Side-chain substitutions in a minibinder against a PIN domain protein

The target was a PIN domain-containing nucleotide-binding protein from Geminocystaceae: MFLVVDANILIGELLRKRGQEIILNPMLTLYVSERVFSEANYELDKRVNFMIQQKRLTQNEGKKRLGDAKLIVESLNMVIFSDYQHLENHAKNLIPRDLNDWETVAISILLDVDIWTKDSDFIGCGRATWTTDTLIYLINANLLTI

The starting design was a 71-residue minibinder: MIEKFKKILQKIPPEDEEKHDEVIKEYIKEAKKKGYSPSQIKKGVGILSMEQPEVDRIFFLKLYKKHIKSN

Modelled complex:
């Protein structure tokens, strides 16, 4: 199953055990925009440091989670901006409520792949969307071979 | 070819990291010899990891990264 993943999903799931298991499932092929890929390390650092500050993680636990998350990001398929840049205006017209997510829509069109998101602003963009819960349902039912 | 390695993994205790390392190393070596691409080998390591549900997926990703460049 081929998906482009939005930034909010990616950062949130990389720091969760269940999210990592979905991302690393061998039946999924995941794409991310160059922008999401380049921002991921900064957003992960920020999130992990906040969790340490809140005493939800020790410094050692934070270091391990950050290292694991960054390693997973390196394993994702990055789509270079120059490959999808020509779809900018078209993609923005399809998602007028959240223009910041146009790159995810553009990659979905470019590669003809579905979108992994929780954001209702993708409804009606003309691309199939999957939430984490719907992906978990497919995984638990062994339906990912479709 | 991958079925051979699935059966070997099924016999390894989940905590035996050295044996998992050896099996993944051998899988990558044989997969390269058969002309599989790095992306195909990564997927194959992911499939093999499913034989060890008690071991974190990230552990097998680390083994892939370790051995894909060393041969």

The site comprised two stretches of the target, one bearing Gln20, Glu21, Leu24 and the loop residues Asn25 and Pro26, the other a helical face bearing Lys64, Asp68, Leu71, Ile72, Glu74 and Ser75. The binder's helix 3 lay against Pro26 and Ser75, while its helix 4 covered Leu24, Leu71 and Ile72 and formed salt bridges to Asp68 and Glu74. All structures and binding outcomes here were computed, and none was measured experimentally. Each step was compared with the reference, meaning the best design up to then.

The first step, D56E/I58F, was predicted to be severely damaging. The binder's loop residue Asp56 had paired with the target's Lys17, close to the like-charged Glu21, and Ile58 had nestled against the target's Leu24, Asp68 and Ile72. The variant could not be placed reliably. An aromatic ring may have crowded that spot, but the two substitutions were not separated.

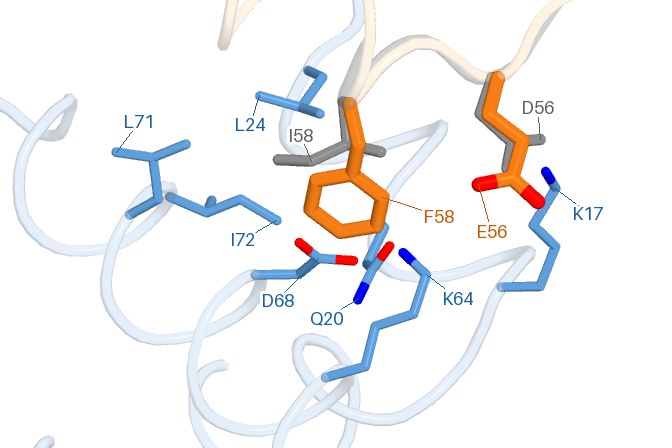
D56E/I58F on the earlier pose near the target's Lys17, Leu24, Asp68 and Ile72, with old side chains gray, new ones orange and target residues blue. Only one of the repeated predictions is pictured each time, with dashes for its possible hydrogen bonds; the text counts only contacts that most of the models share.

Q52M was predicted to bind far more weakly, with no dependable pose. The binder's loop residue Gln52 had no consistent contact with the target, so the interface offered no explanation.

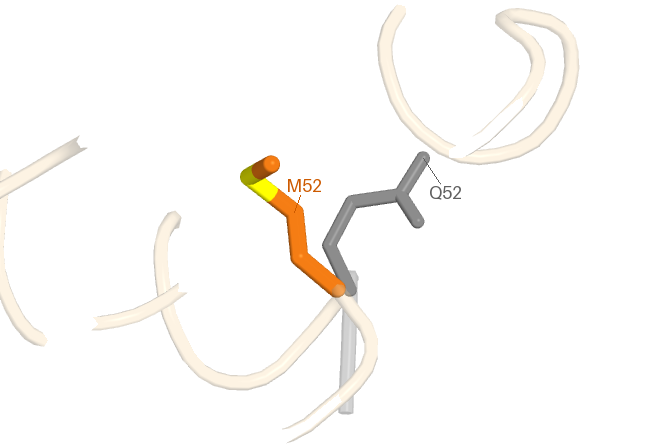
Q52M on the earlier pose, with no target residue near enough to draw.

G46L/D56P was predicted to be advantageous and became the reference. In helix 3, Gly46 had only grazed the target's Pro26, whereas leucine rested against the ring. Pro56 gave up the salt bridge to Lys17 but also removed a negative charge beside Glu21. The binder's Lys42 and Arg57 gained hydrogen bonds to the target backbone at Ser75 and Glu21, respectively, and Arg57 shifted its packing from Glu21 to Asn25. Better hydrophobic cover, less repulsion or a stiffer loop could each have contributed.

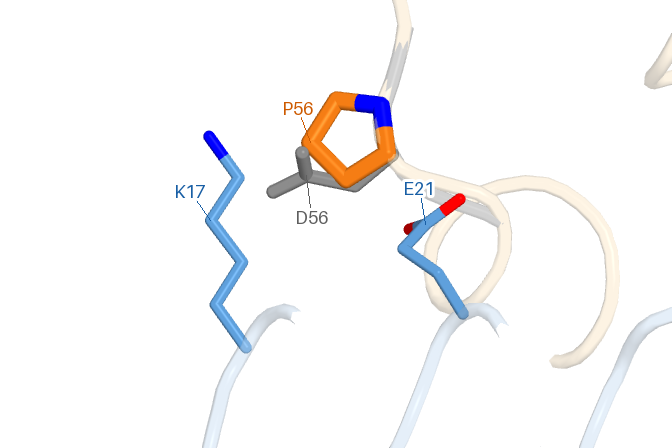
D56P beside the target's Lys17 and Glu21.

K62D was predicted to be very harmful. Lys62, in binder helix 4, had bridged to the target's Asp68 and leaned on Leu71, despite the nearby Lys64. No convincing pose remained, plausibly because aspartate set acid against acid and was too short to cover the leucine.

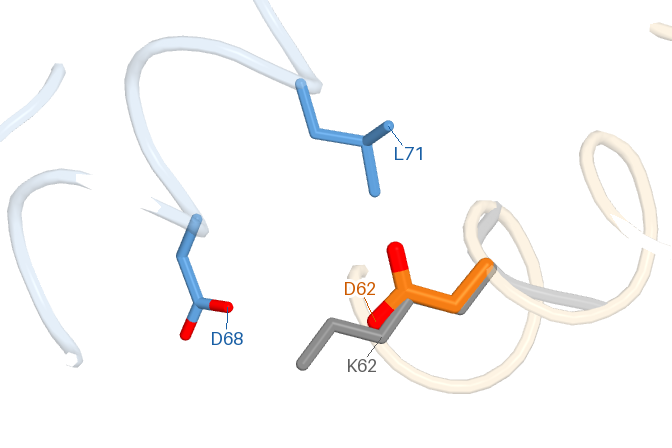
K62D on the earlier pose, facing the target's Asp68 and Leu71.

For L46I/K62R, the prediction was much weaker binding. The substitutions altered the binder's contacts with Pro26 and with Asp68 and Leu71, and the placement became uncertain. Both preserved the general chemistry, and this step could not say which was responsible.

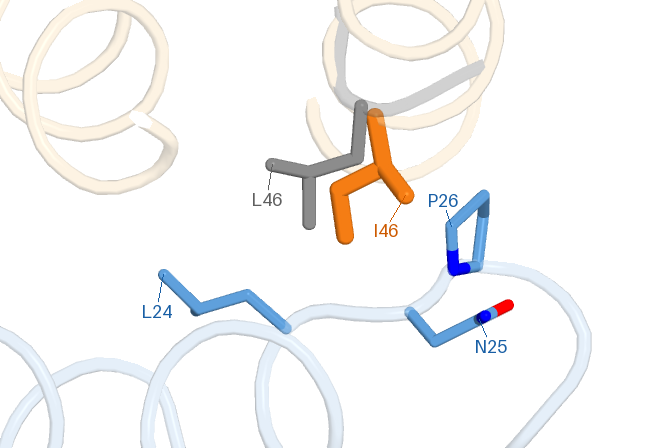
L46I on the earlier pose, near the target's Leu24, Asn25 and Pro26.

R57L was predicted to be highly damaging. Arg57, in binder helix 4, had held the target's Glu21 through a salt bridge and hydrogen bonds involving the backbone, while lying along Leu24 and Asn25. Leucine could supply neither the charge nor side-chain hydrogen bonds, which may explain why no reliable pose emerged.

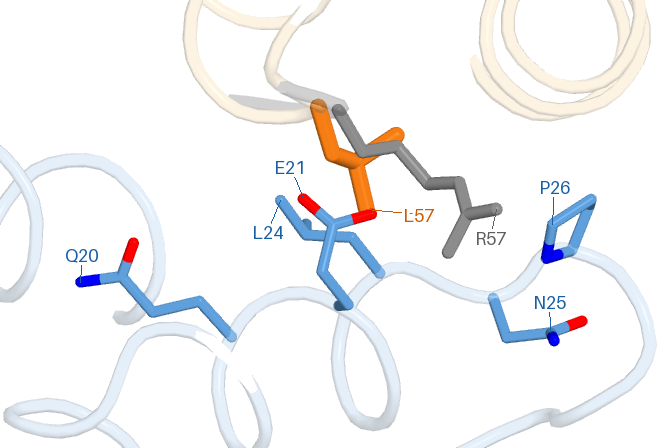
R57L on the earlier pose, beside the target's Glu21, Leu24 and Asn25.

L46I alone was predicted to weaken binding sharply, again leaving the pose unresolved. It was therefore sufficient for the earlier pair's loss, and the effect of K62R remained unknown. Isoleucine branches closer to the backbone and perhaps could not meet the target's Pro26 as leucine had.

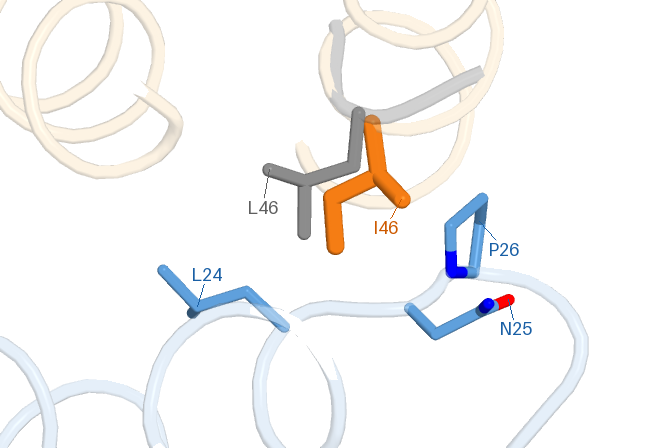
L46I alone on the earlier pose, with the target's Leu24, Asn25 and Pro26.

M50L was predicted to be very harmful too. Met50, in binder helix 3, had also lain against the target's Pro26, and the leucine variant found no trustworthy placement. The reach and flexibility of the unbranched methionine may have mattered.

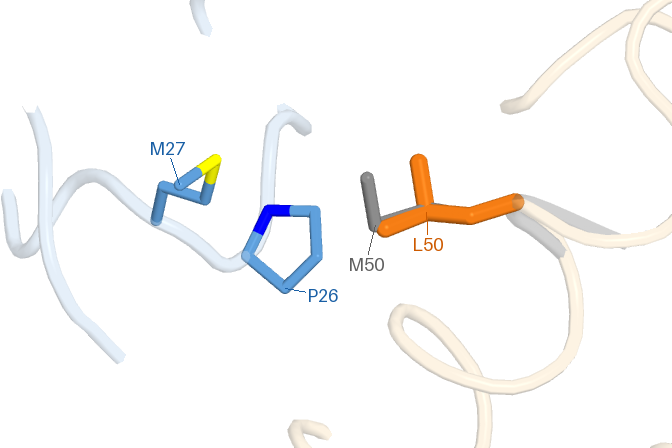
M50L on the earlier pose, near the target's Pro26 and Met27.

K42M was predicted to bind more tightly and was carried forward. Lys42, in binder helix 3, had hydrogen-bonded to the backbone of the target's Ser75, and methionine settled against that residue instead. A long, uncharged chain apparently suited the spot better, perhaps by sparing the cost of partly burying a charge.

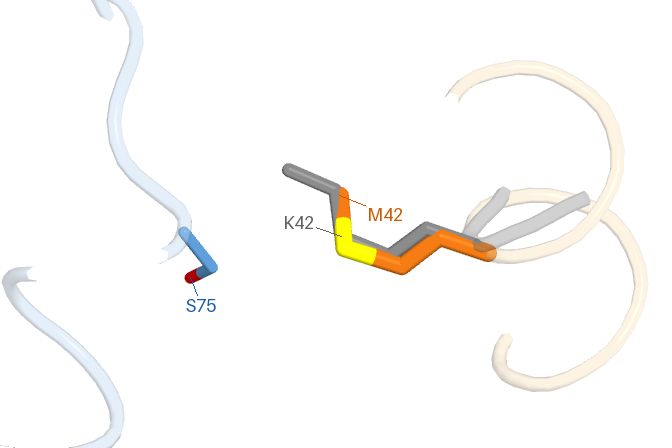
K42M next to the target's Ser75.

L61F was predicted to be harmful. Leu61, in binder helix 4, had fitted among the target's Leu24, Leu71 and Ile72. Phenylalanine kept both leucines but traded Ile72 for Ser75, and the binder's Lys65 lost its hold on Leu71. The ring seemed a poorer fit for this aliphatic patch.

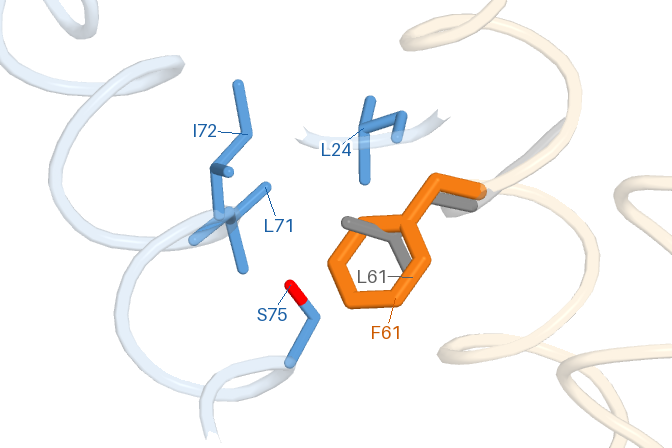
L61F among the target's Leu24, Leu71, Ile72 and Ser75.

With R57M, binding was predicted to be far weaker. The binder adopted a different pose, in which Met57 lay against the target's Asp68, Leu71 and Ile72, with a backbone hydrogen bond to Asp68. Arginine's link to Glu21 had probably helped to orient the binder.

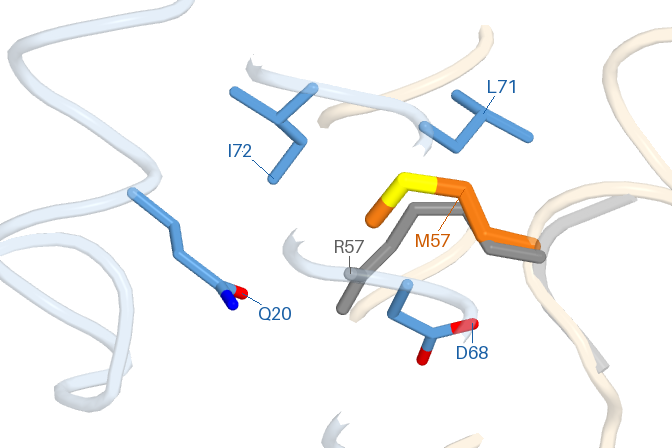
R57M with the old binder laid onto the new pose, near the target's Asp68, Leu71 and Ile72.

I58R was predicted to be severely damaging, and no pose was well defined. Although the target's Asp68 offered a possible partner, the long, charged arginine presumably fitted badly where helix 4's isoleucine had met Leu24 and Ile72.

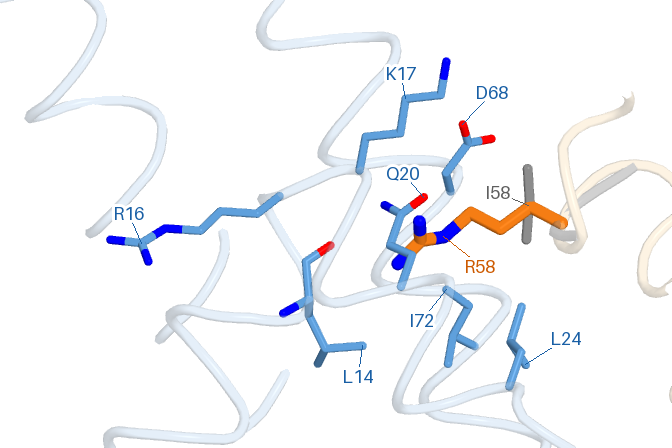
I58R on the earlier pose, near the target's Leu24, Asp68 and Ile72.

R57I was likewise predicted to bind much more weakly, without a settled pose. Like leucine and methionine, isoleucine offered hydrophobic surface for the target's Leu24 but no charge for Glu21.

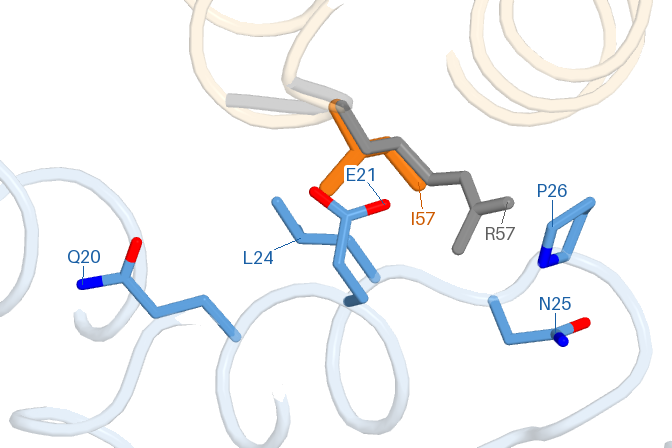
R57I on the earlier pose, beside the target's Glu21, Leu24 and Asn25.

The prediction for I58K was strongly damaging. The binder again lacked a credible placement, suggesting that even a slimmer cation could not replace isoleucine's compact contact with the target's Leu24 and Ile72.

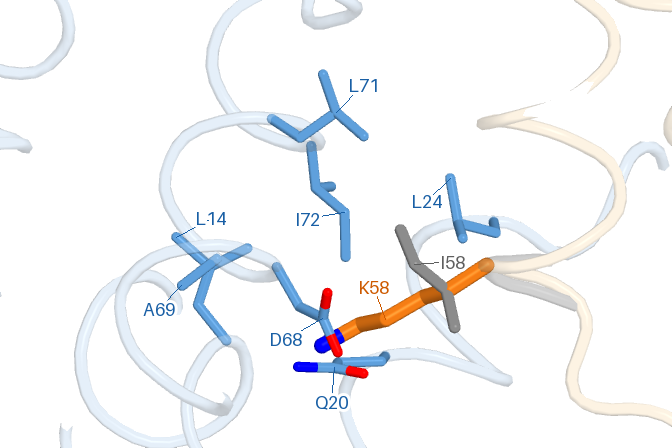
I58K on the earlier pose, among the target's Leu24, Asp68 and Ile72.

M42L/K43E was predicted to be harmful. In binder helix 3, the shorter Leu42 only brushed the target's Ser75, while position 43 stayed at the fringe of Pro26 as either lysine or glutamate. Lost reach was a plausible cause, though the charge reversal could not be excluded.

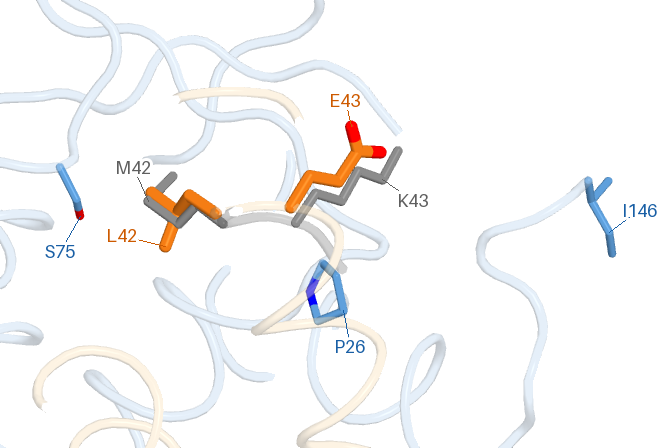
M42L/K43E near the target's Pro26, Ser75 and Ile146.

I58H was predicted to weaken binding greatly and gave no reliable pose. A polar ring thus served no better than the cations beside the target's Leu24 and Ile72, consistent with a preference for a compact aliphatic side chain.

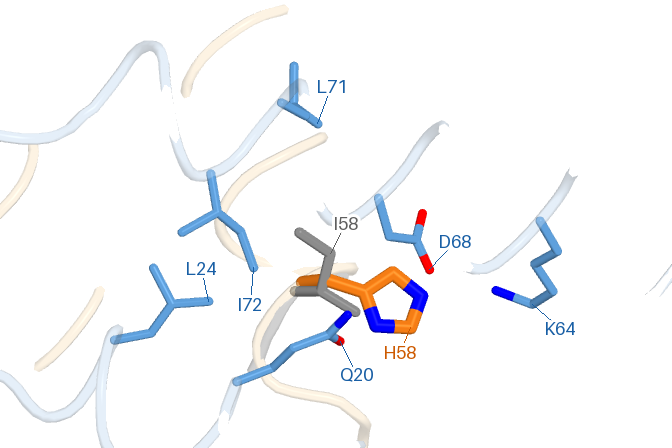
I58H on the earlier pose, near the target's Leu24, Asp68 and Ile72.

R57K was predicted to be helpful and became the reference. Lysine retained the salt bridge and its own backbone hydrogen bond to the target's Glu21, along with the contacts to Leu24 and Asn25. It lost arginine's hydrogen bond to the Glu21 backbone but lay snugly against that residue, while the binder's Ile58 drew away from Leu24. The same charge on a narrower side chain may simply have fitted better.

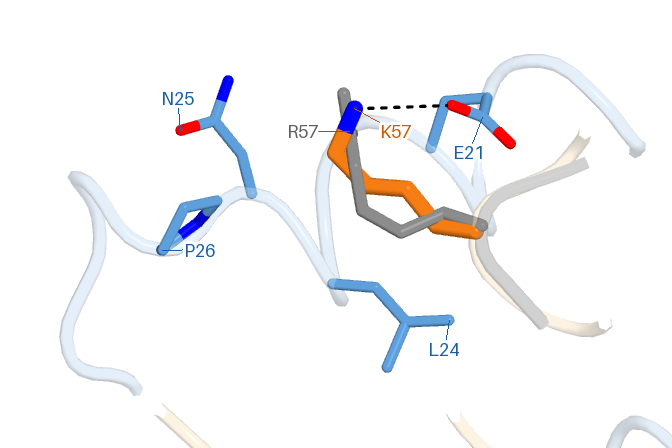
R57K beside the target's Glu21, Leu24, Asn25 and Pro26.

K7E/K57P was predicted to bind more weakly. Position 7, in binder helix 1, made no lasting target contact in either form. Pro57 still touched the target's Glu21 and Leu24 but lost the salt bridge, the backbone hydrogen bond and the Asn25 contact. Proline lacks both a charge and an amide hydrogen, making it the likelier cause, although it was not tried alone.

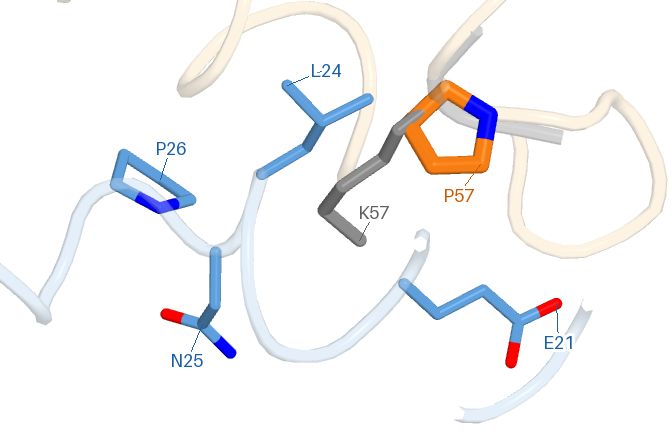
K57P near the target's Glu21, Leu24 and Asn25.

L61I/K65I was predicted to be highly damaging. In binder helix 4, Ile61 kept the target's Leu24 but no longer reached Leu71 or Ile72, and Ile65 still touched Leu71 but gave up lysine's salt bridge to Glu74. Either loss could have mattered.

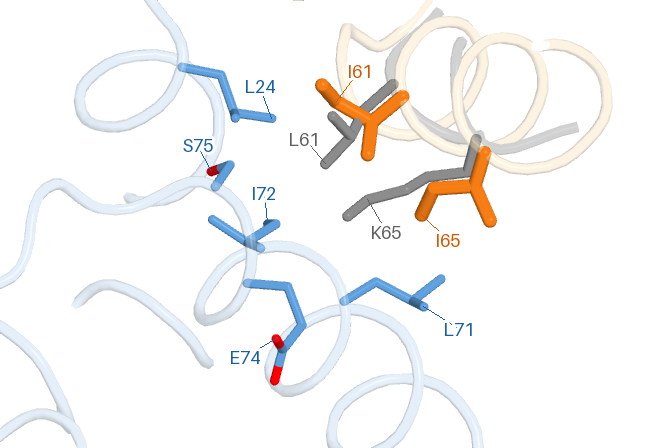
L61I/K65I facing the target's Leu24, Leu71, Ile72 and Glu74.

The best design overall carried K42M/G46L/D56P/R57K and was predicted to bind far more tightly than the starting design, with a confidently modelled interface: MIEKFKKILQKIPPEDEEKHDEVIKEYIKEAKKKGYSPSQIMKGVLILSMEQPEVPKIFFLKLYKKHIKSN

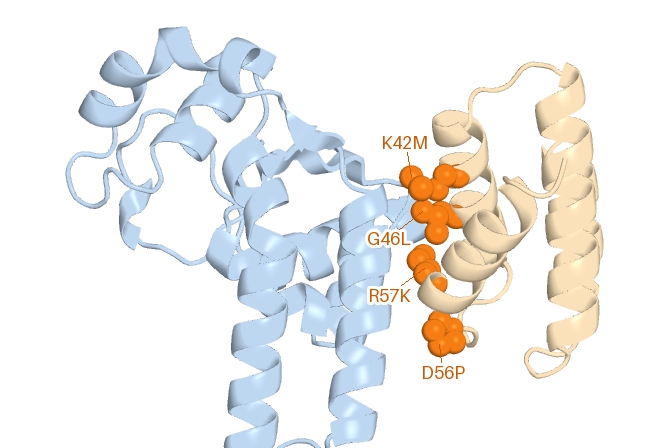
The final complex, with the target pale blue, the binder pale orange and side chains that differ from the start as orange spheres.

For this target, the predictions favored closely fitted hydrophobic side chains bordered by positive charges. On binder helix 3, that meant Met42 against the target's Ser75, and Leu46, Ile47 and Met50 around Pro26, with Leu46 also reaching Leu24. On helix 4, it meant Ile58 against Asp68 and Ile72, and Leu61 across Leu24, Leu71 and Ile72. Lysines at 57, 62 and 65 paired with the target's Glu21, Asp68 and Glu74 while their stems covered neighboring leucines. Pro56 and Lys65 belonged to the favored design, though neither position was tested alone.

The predictions disfavored hydrophobic replacements at binder position 57, charged or polar residues at 58, aspartate at 62, phenylalanine at 61 and methionine at 52. Even the conservative L46I and M50L fared very poorly, so around the target's Pro26 shape appeared to matter as much as hydrophobicity.